# Designing a nanobody against a peptidase A2 domain-containing protein

The target is a peptidase A2 domain-containing protein from Bacteria candidate phyla.

Target sequence: MQYAKFPFTSIGKTYLGTISRPYALIEIGSKHISYWIPAEAIVDTGADYTLFPRNYADLLNVNLNIECKPDTTLGVGGSETIYLCKNLVKIKIGQWQKIVPVGFLERNDVPLLLGRLGCLEVFRLLFNNQITYFDGEK

Starting nanobody, numbered sequentially along the chain: EVQLVESGGGLVQAGGSLRLFCAASGFTVSSYWIAWLRQAPGKRREWVALILTDGRTFYADSVKDRFTISRDNAKNTVSLQMNSLKPEDTAIYFCARQRFGVYNLWGQGTQVTVSS

Here is the predicted structure of the unmutated complex.
């Protein structure tokens, strides 16, 4: 079953050529809101967790201090605090919809990432000809 | 200089209509996702509507079928047509630019007040 597919998004031209990234259109919900918020997310198989900029906690009506557990993550630029939440955030990717364990970062200047845990690793995920395919098992 | 400037707010009676405008400068509005959000006194900023680069639109349930987001590429603006206004629509309305899941540019906001 194919749940979704998304063409890569061009981000510009460099000396090495045109760069395009595997973005997905996702919809984000929580148990505290009755609607879905669409967003662009980077499909990042290098990420353990699906990670949100801080302001999504407000948009999803999530109280980070009560409903999440702080932890430390290591990125390219060093360590930073993240707030890990389970059983709270819902993600739609095409026809696929699940509650996904996620992290909220302290900052708002980083991209939204789809990570492996409870998300990317449950798909037969394929990059082919600058299209990302989200397929399920037959 | 990169900025968004909202206009068109004001006082309107319940059941009335109002059109907000979001003028972009320093970038092409059709190259980004543009959202309208609002914040009522003492409340959290909430998402209202979104227009994608390909023209698809999305709405919060509380405004669906009453509000219409649209884009005018020639004027480099996004607008929000608000019909059948209710007192609970009273808020400061902001337009914002999203790319890669990041809201990285906000307007100053325009006040909408709906009297009963």

All structures and binding effects here come from computer modelling, not from measurement.

## Candidate 1

What is the predicted consequence for target engagement of leucine in place of Arg56 and tryptophan in place of Gln98 in the nanobody?

Probably much weaker engagement. In the starting design, Arg56 in CDR2 only grazes target Leu25, while Gln98 in CDR3 hydrogen-bonds to the backbone of target Glu40. The variant cannot be placed reliably on the target. A bulky ring may fit poorly at that polar contact, but neither replacement is tested alone.

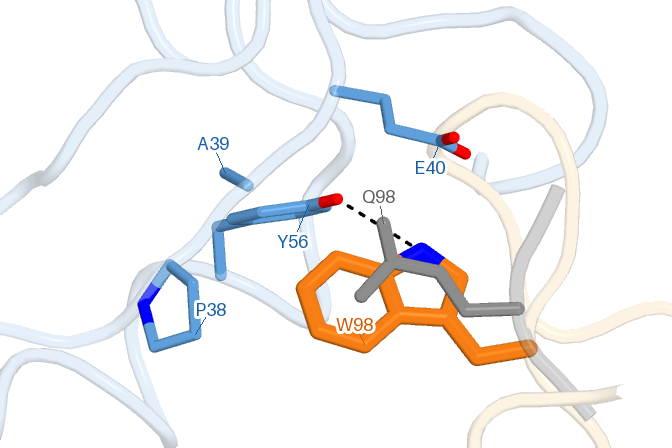
Tryptophan (orange) in place of Gln98 (gray), with target Pro38, Ala39, Glu40 and Tyr56 (blue). Only one of the repeated predictions is pictured each time, with dashes for its possible hydrogen bonds; the text counts only contacts that most of the models share.

## Candidate 2

Is predicted binding diminished with methionine in place of both Trp33 and Phe58, tyrosine in place of Arg56 and phenylalanine in place of Gln98?

Yes, greatly diminished. Trp33 in CDR1 originally rests against target Leu25, Ala39 and Glu40, and Phe58 in CDR2 against target Leu25 and Pro38. Losing both rings along with the Gln98 amide may explain why no dependable complex emerges.

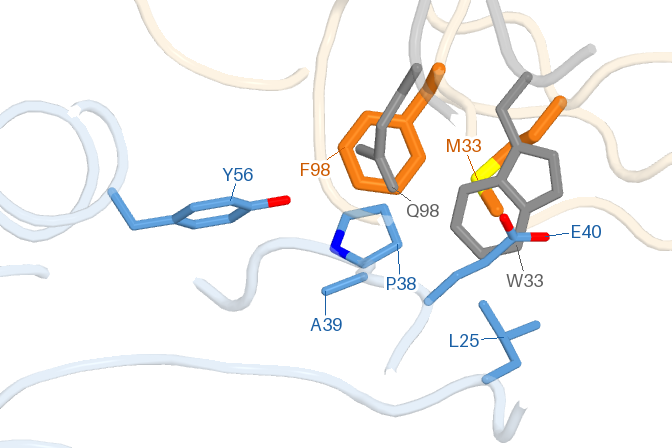
Phenylalanine in place of Gln98 and methionine in place of Trp33, with target Leu25, Pro38 and Glu40.

## Candidate 3

With alanine in place of Gly101, is the nanobody expected to bind more tightly than the current lead, still the starting design?

No, less tightly. The backbone of Gly101 in CDR3 hydrogen-bonds to target Glu40 and Tyr56, and adding just a methyl group leaves the binding arrangement uncertain. The loop probably needs glycine's small size or unusual backbone freedom here.

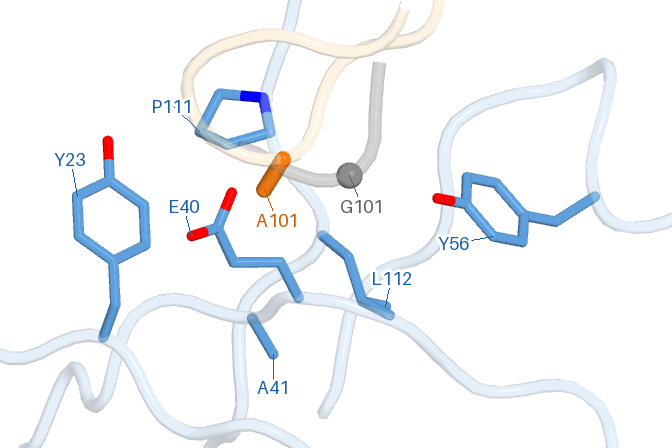
Alanine in place of Gly101, with target Tyr23, Glu40 and Tyr56.

## Candidate 4

How is leucine in place of Phe100 predicted to affect target engagement?

Engagement is probably stronger, and this becomes the current lead. Phe100 in CDR3 lies against target Ile11, Tyr23 and Pro111. Leucine meets target Thr9 and Tyr23, keeping a backbone hydrogen bond to Glu40 but losing one with Leu112.

Elsewhere, nanobody Leu37 gains contact with target Leu59, and nanobody Arg44 bonds to the backbone of target Val62, while Gln98 loses its bond to target Glu40. The smaller, still hydrophobic side chain may let the interface settle differently.

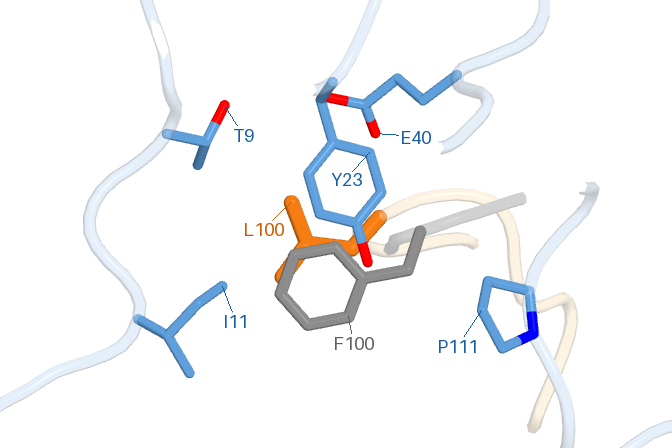
Leucine in place of Phe100, with target Thr9, Ile11, Tyr23, Glu40 and Pro111.

## Candidate 5

Does phenylalanine in place of Tyr59, together with asparagine in place of Arg99, diminish modelled binding?

No; it is enhanced, and both replacements are carried forward. Position 59 in CDR2 only brushes target Tyr35 with either ring, and position 99 in CDR3 gives up a faint contact with target Glu40. Framework Trp47 now reaches target Leu59, but these small shifts do not clearly explain the gain.

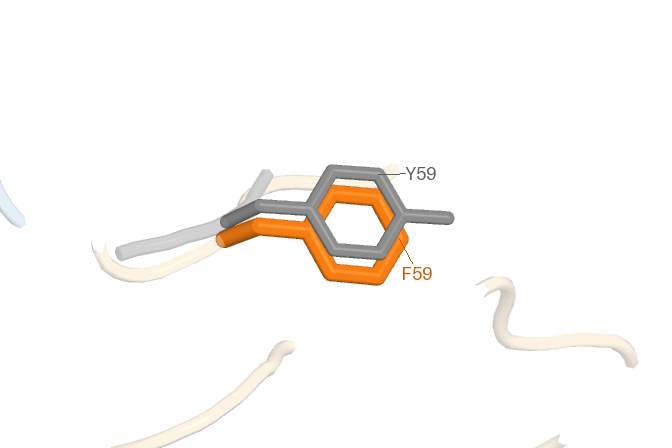
Phenylalanine in place of Tyr59, with no target residue near enough to draw.

## Candidate 6

Is a variant with aspartate in place of Gly101 and phenylalanine in place of Tyr103 predicted to bind more tightly than the current lead?

No, far less tightly. In the lead, the Gly101 backbone bonds to target Tyr56, and nearby Tyr103 leans on Tyr56 and Leu59 in a target helix. The variant has no convincing bound structure. Candidate 3 casts suspicion on losing glycine, though removing the tyrosine hydroxyl could contribute.

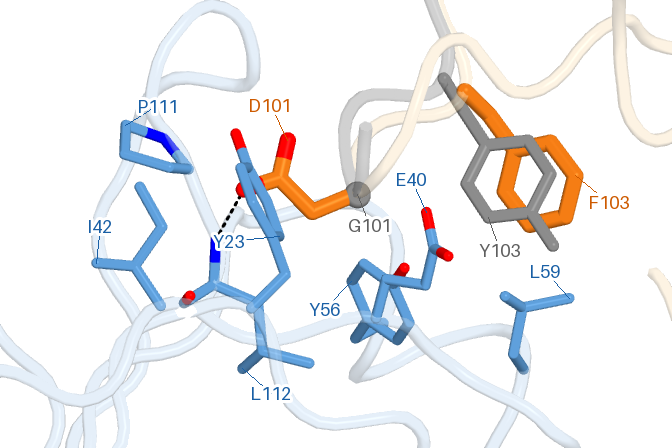
Aspartate in place of Gly101 and phenylalanine in place of Tyr103, with target Glu40, Tyr56 and Leu59.

## Candidate 7

What happens to predicted engagement with lysine in place of Trp33, tyrosine in place of both Leu100 and Val102, and glutamine in place of Tyr103?

It is probably much weaker. The lead's CDR3 sets Leu100 against target Tyr23, Val102 against target Asp109, Val110 and Pro111, and Tyr103 against the helix. Enlarging two side chains while swapping two rings for flexible polar groups plausibly spoils the fit, and no trustworthy new contacts can be assigned.

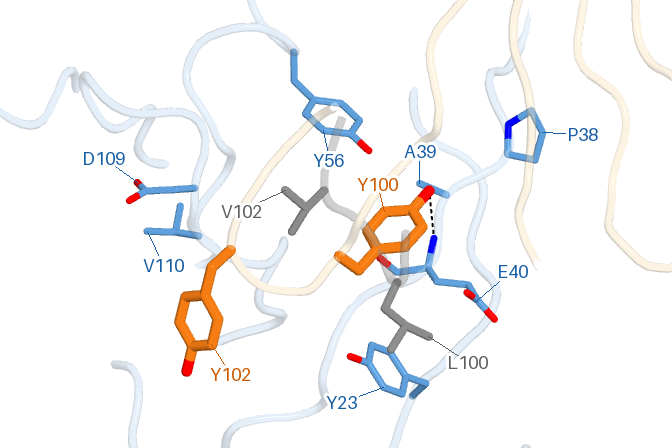
Tyrosine in place of both Leu100 and Val102, with target Tyr23, Asp109 and Val110.

## Candidate 8

Is computed binding diminished by phenylalanine in place of both Leu50 and Tyr103, isoleucine in place of Gly101 and alanine in place of Val102?

Yes, sharply. Leu50 in CDR2 sits against target Pro38 in the lead, and the other three positions form a continuous contact stretch in CDR3. The variant finds no clear docking position. Branched isoleucine may be troublesome where even alanine is disfavored, but its effect is not isolated.

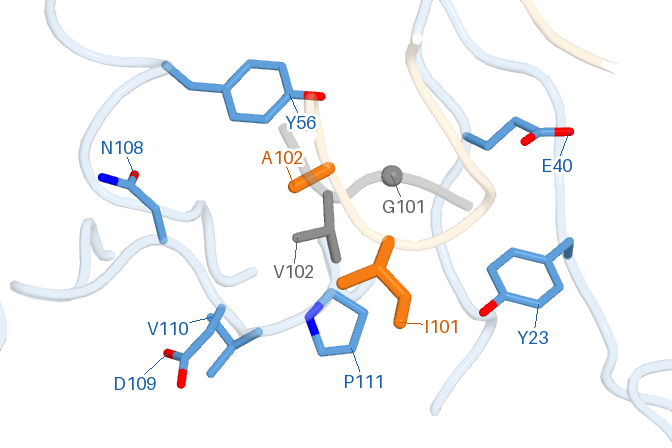
Isoleucine in place of Gly101 and alanine in place of Val102, with target Tyr56, Asp109, Val110 and Pro111.

## Candidate 9

Does glycine in place of Trp33 give tighter predicted binding than the current lead has?

No, about as tight, so the lead stands. Glycine gives up the ring's contacts with target Leu25, Pro38, Ala39 and Glu40. Framework shifts may compensate: Glu46 meets target Tyr35, and Trp47 trades target Leu59 for Pro38, although Asp61 loses its hydrogen bond to target Ser34. A residue with broad contacts can still be dispensable.

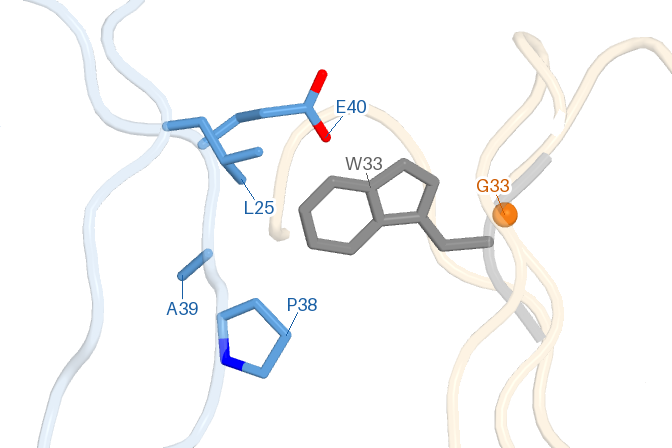
Glycine in place of Trp33, with target Leu25, Pro38, Ala39 and Glu40.

## Candidate 10

What consequence for engagement is expected from methionine in place of Ile34?

Probably weaker engagement. Neither residue at this CDR1 position touches the target consistently, so contacts do not explain the result. An effect on the nanobody's internal packing is possible.

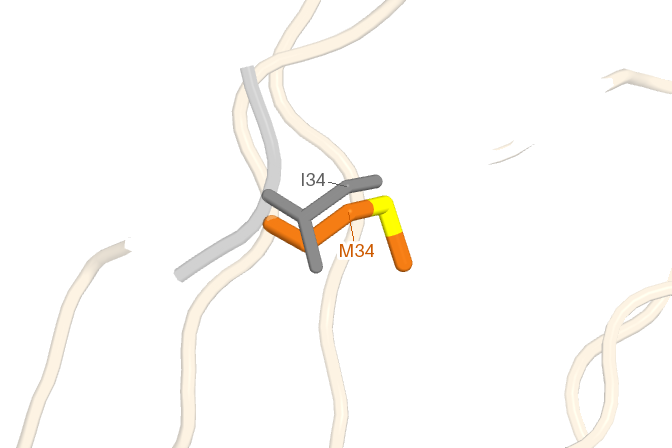
Methionine in place of Ile34, with no target residue within drawing range.

## Candidate 11

Is predicted binding diminished with glycine in place of Trp33, isoleucine in place of Leu100, tryptophan in place of Gly101 and asparagine in place of Tyr103?

Yes, severely, and no well-defined complex results. Since glycine at position 33 is tolerated alone, the likelier cause lies in CDR3, where the replaced residues contact target Tyr23, Tyr56 and Leu59.

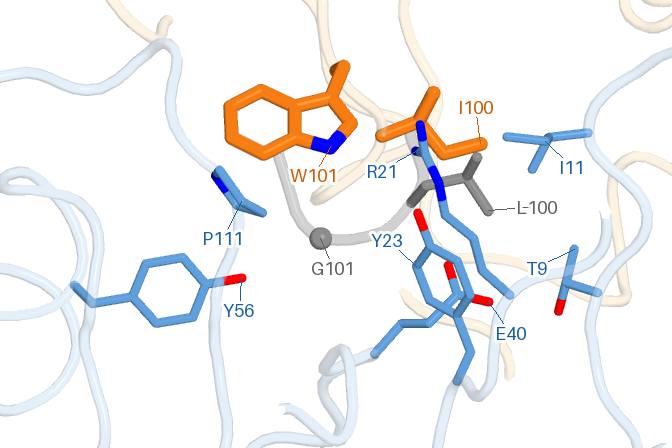
Isoleucine in place of Leu100 and tryptophan in place of Gly101, with target Tyr23, Glu40 and Tyr56.

## Candidate 12

With aspartate in place of both Ser31 and Asn104, arginine in place of Leu52 and glycine in place of Arg56, is modelled binding tighter than the current lead's?

Yes, tighter, and all four replacements are kept. In CDR2, Arg52 takes over the glancing contact with target Leu25 from position 56. Positions 31 and 104 make no lasting target contact before or after.

Nanobody Trp47, Phe58 and Asp61 gain packing against target Pro38, Glu27 and Ser34, respectively, while Val102 leaves target Val110 and Pro111. This redistribution may underlie the gain, but no single replacement can be credited.

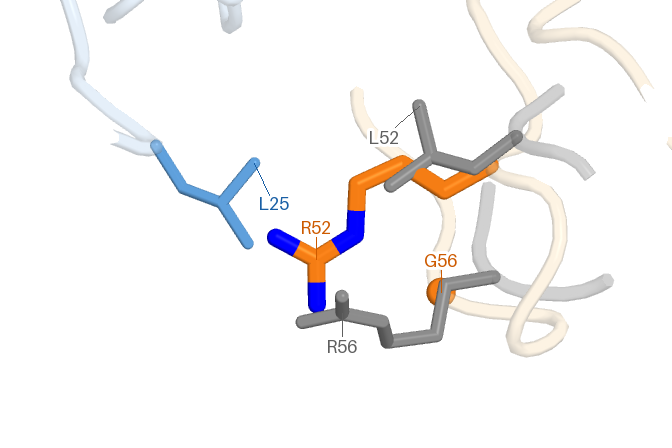
Arginine in place of Leu52 and glycine in place of Arg56, with target Leu25.

## Candidate 13

What is arginine in place of Phe59 predicted to do to engagement?

It probably weakens it. Both side chains merely skim target Tyr35, so the contacts offer no explanation. The aromatic ring may support CDR2 better than a flexible, charged chain does.

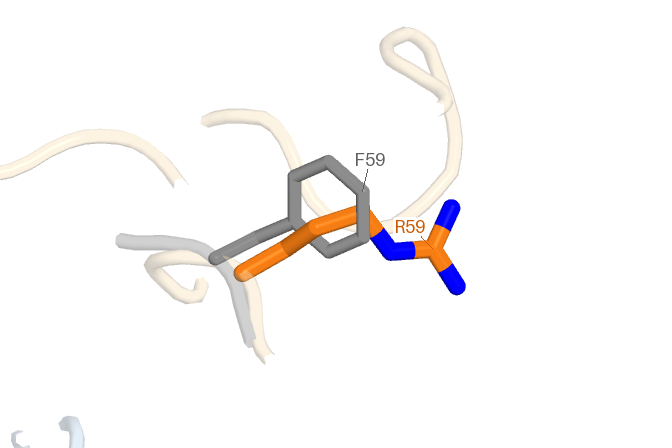
Arginine in place of Phe59, with no target residue close enough to show.

## Candidate 14

Is expected binding diminished by tyrosine in place of Leu50 and threonine in place of Leu100?

Yes, greatly diminished. The lead's leucines make nonpolar contacts with target Pro38 and Tyr23, respectively, whereas the variant's placement is unresolved. Tyrosine may crowd the proline, or small, polar threonine may cover the target ring poorly.

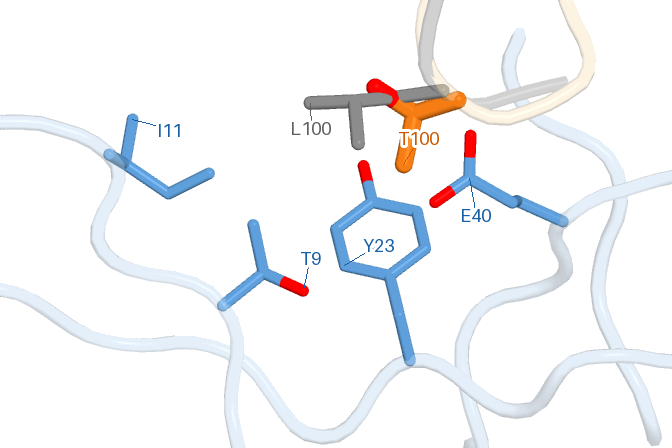
Threonine in place of Leu100, laid onto the earlier design's pose, with target Thr9, Ile11, Tyr23 and Glu40.

## Candidate 15

Does glycine in place of Trp33, made in the current lead from candidate 12, tighten predicted binding?

Yes, it binds more tightly in the model, and the replacement is kept. The tryptophan contacts vanish again, but Arg52 now settles against target Leu25 and Pro38 and forms a salt bridge with Glu40, all former partners of the ring. Some packing is lost, including nanobody Trp47 on target Pro38.

Removing the ring appears to make room for arginine. Candidate 9 has leucine at position 52, which cannot form a salt bridge, and that may explain the different outcomes.

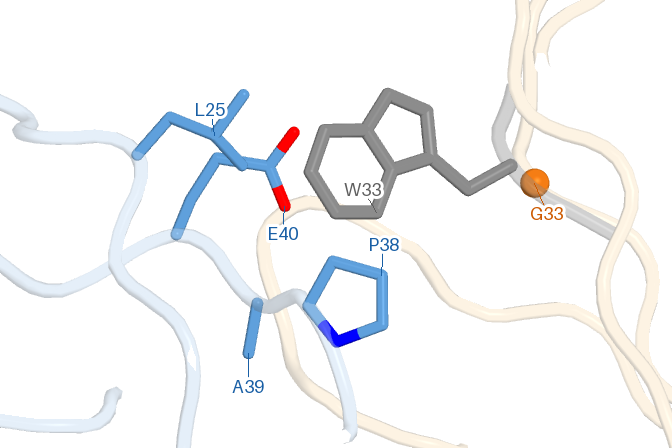
Glycine in place of Trp33, with target Leu25, Pro38, Ala39 and Glu40.

## What this target wants from a binder

Candidate 15 is the best design overall, with far better predicted binding than the start. It combines the replacements from candidates 4, 5, 12 and 15.

Final sequence: EVQLVESGGGLVQAGGSLRLFCAASGFTVSDYGIAWLRQAPGKRREWVALIRTDGGTFFADSVKDRFTISRDNAKNTVSLQMNSLKPEDTAIYFCARQNLGVYDLWGQGTQVTVSS

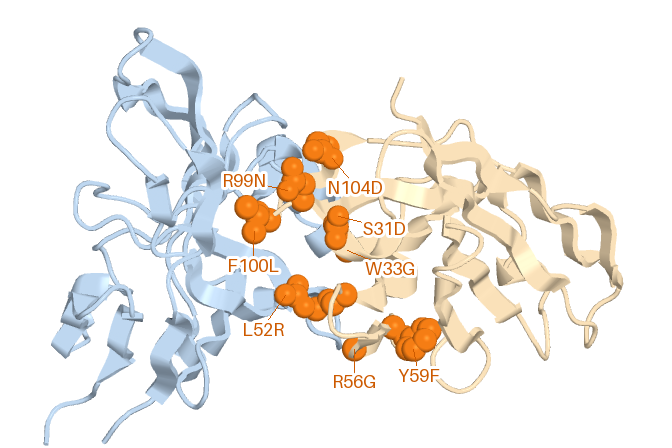
The whole final complex, with the target pale blue, the nanobody pale orange and side chains that differ from the start as orange spheres.

In CDR3, the predictions favor leucine over phenylalanine at position 100, against target Thr9, Tyr23 and Glu40. They favor glycine at 101, whose backbone bonds to target Glu40 and Tyr56. Tyr103 covers target Tyr56 and Leu59, and Gln98 bonds to the backbone of target Pro38, though neither is varied alone.

In the other loops, they favor arginine at 52 with room, apparently supplied by glycine at 33, to reach target Glu40. Hydrophobic Leu50 and Phe58 rest on target Pro38. The framework also takes part: Trp47 lies against target Tyr35, Ile37 and Leu59, Arg44 forms a salt bridge with target Asp58, and Asp61 hydrogen-bonds to target Ser34.

The predictions disfavor adding a side chain at 101, methionine at 34, arginine at 59 and changing several close-packed positions at once. They also suggest retesting a neutral replacement once its neighbors have changed.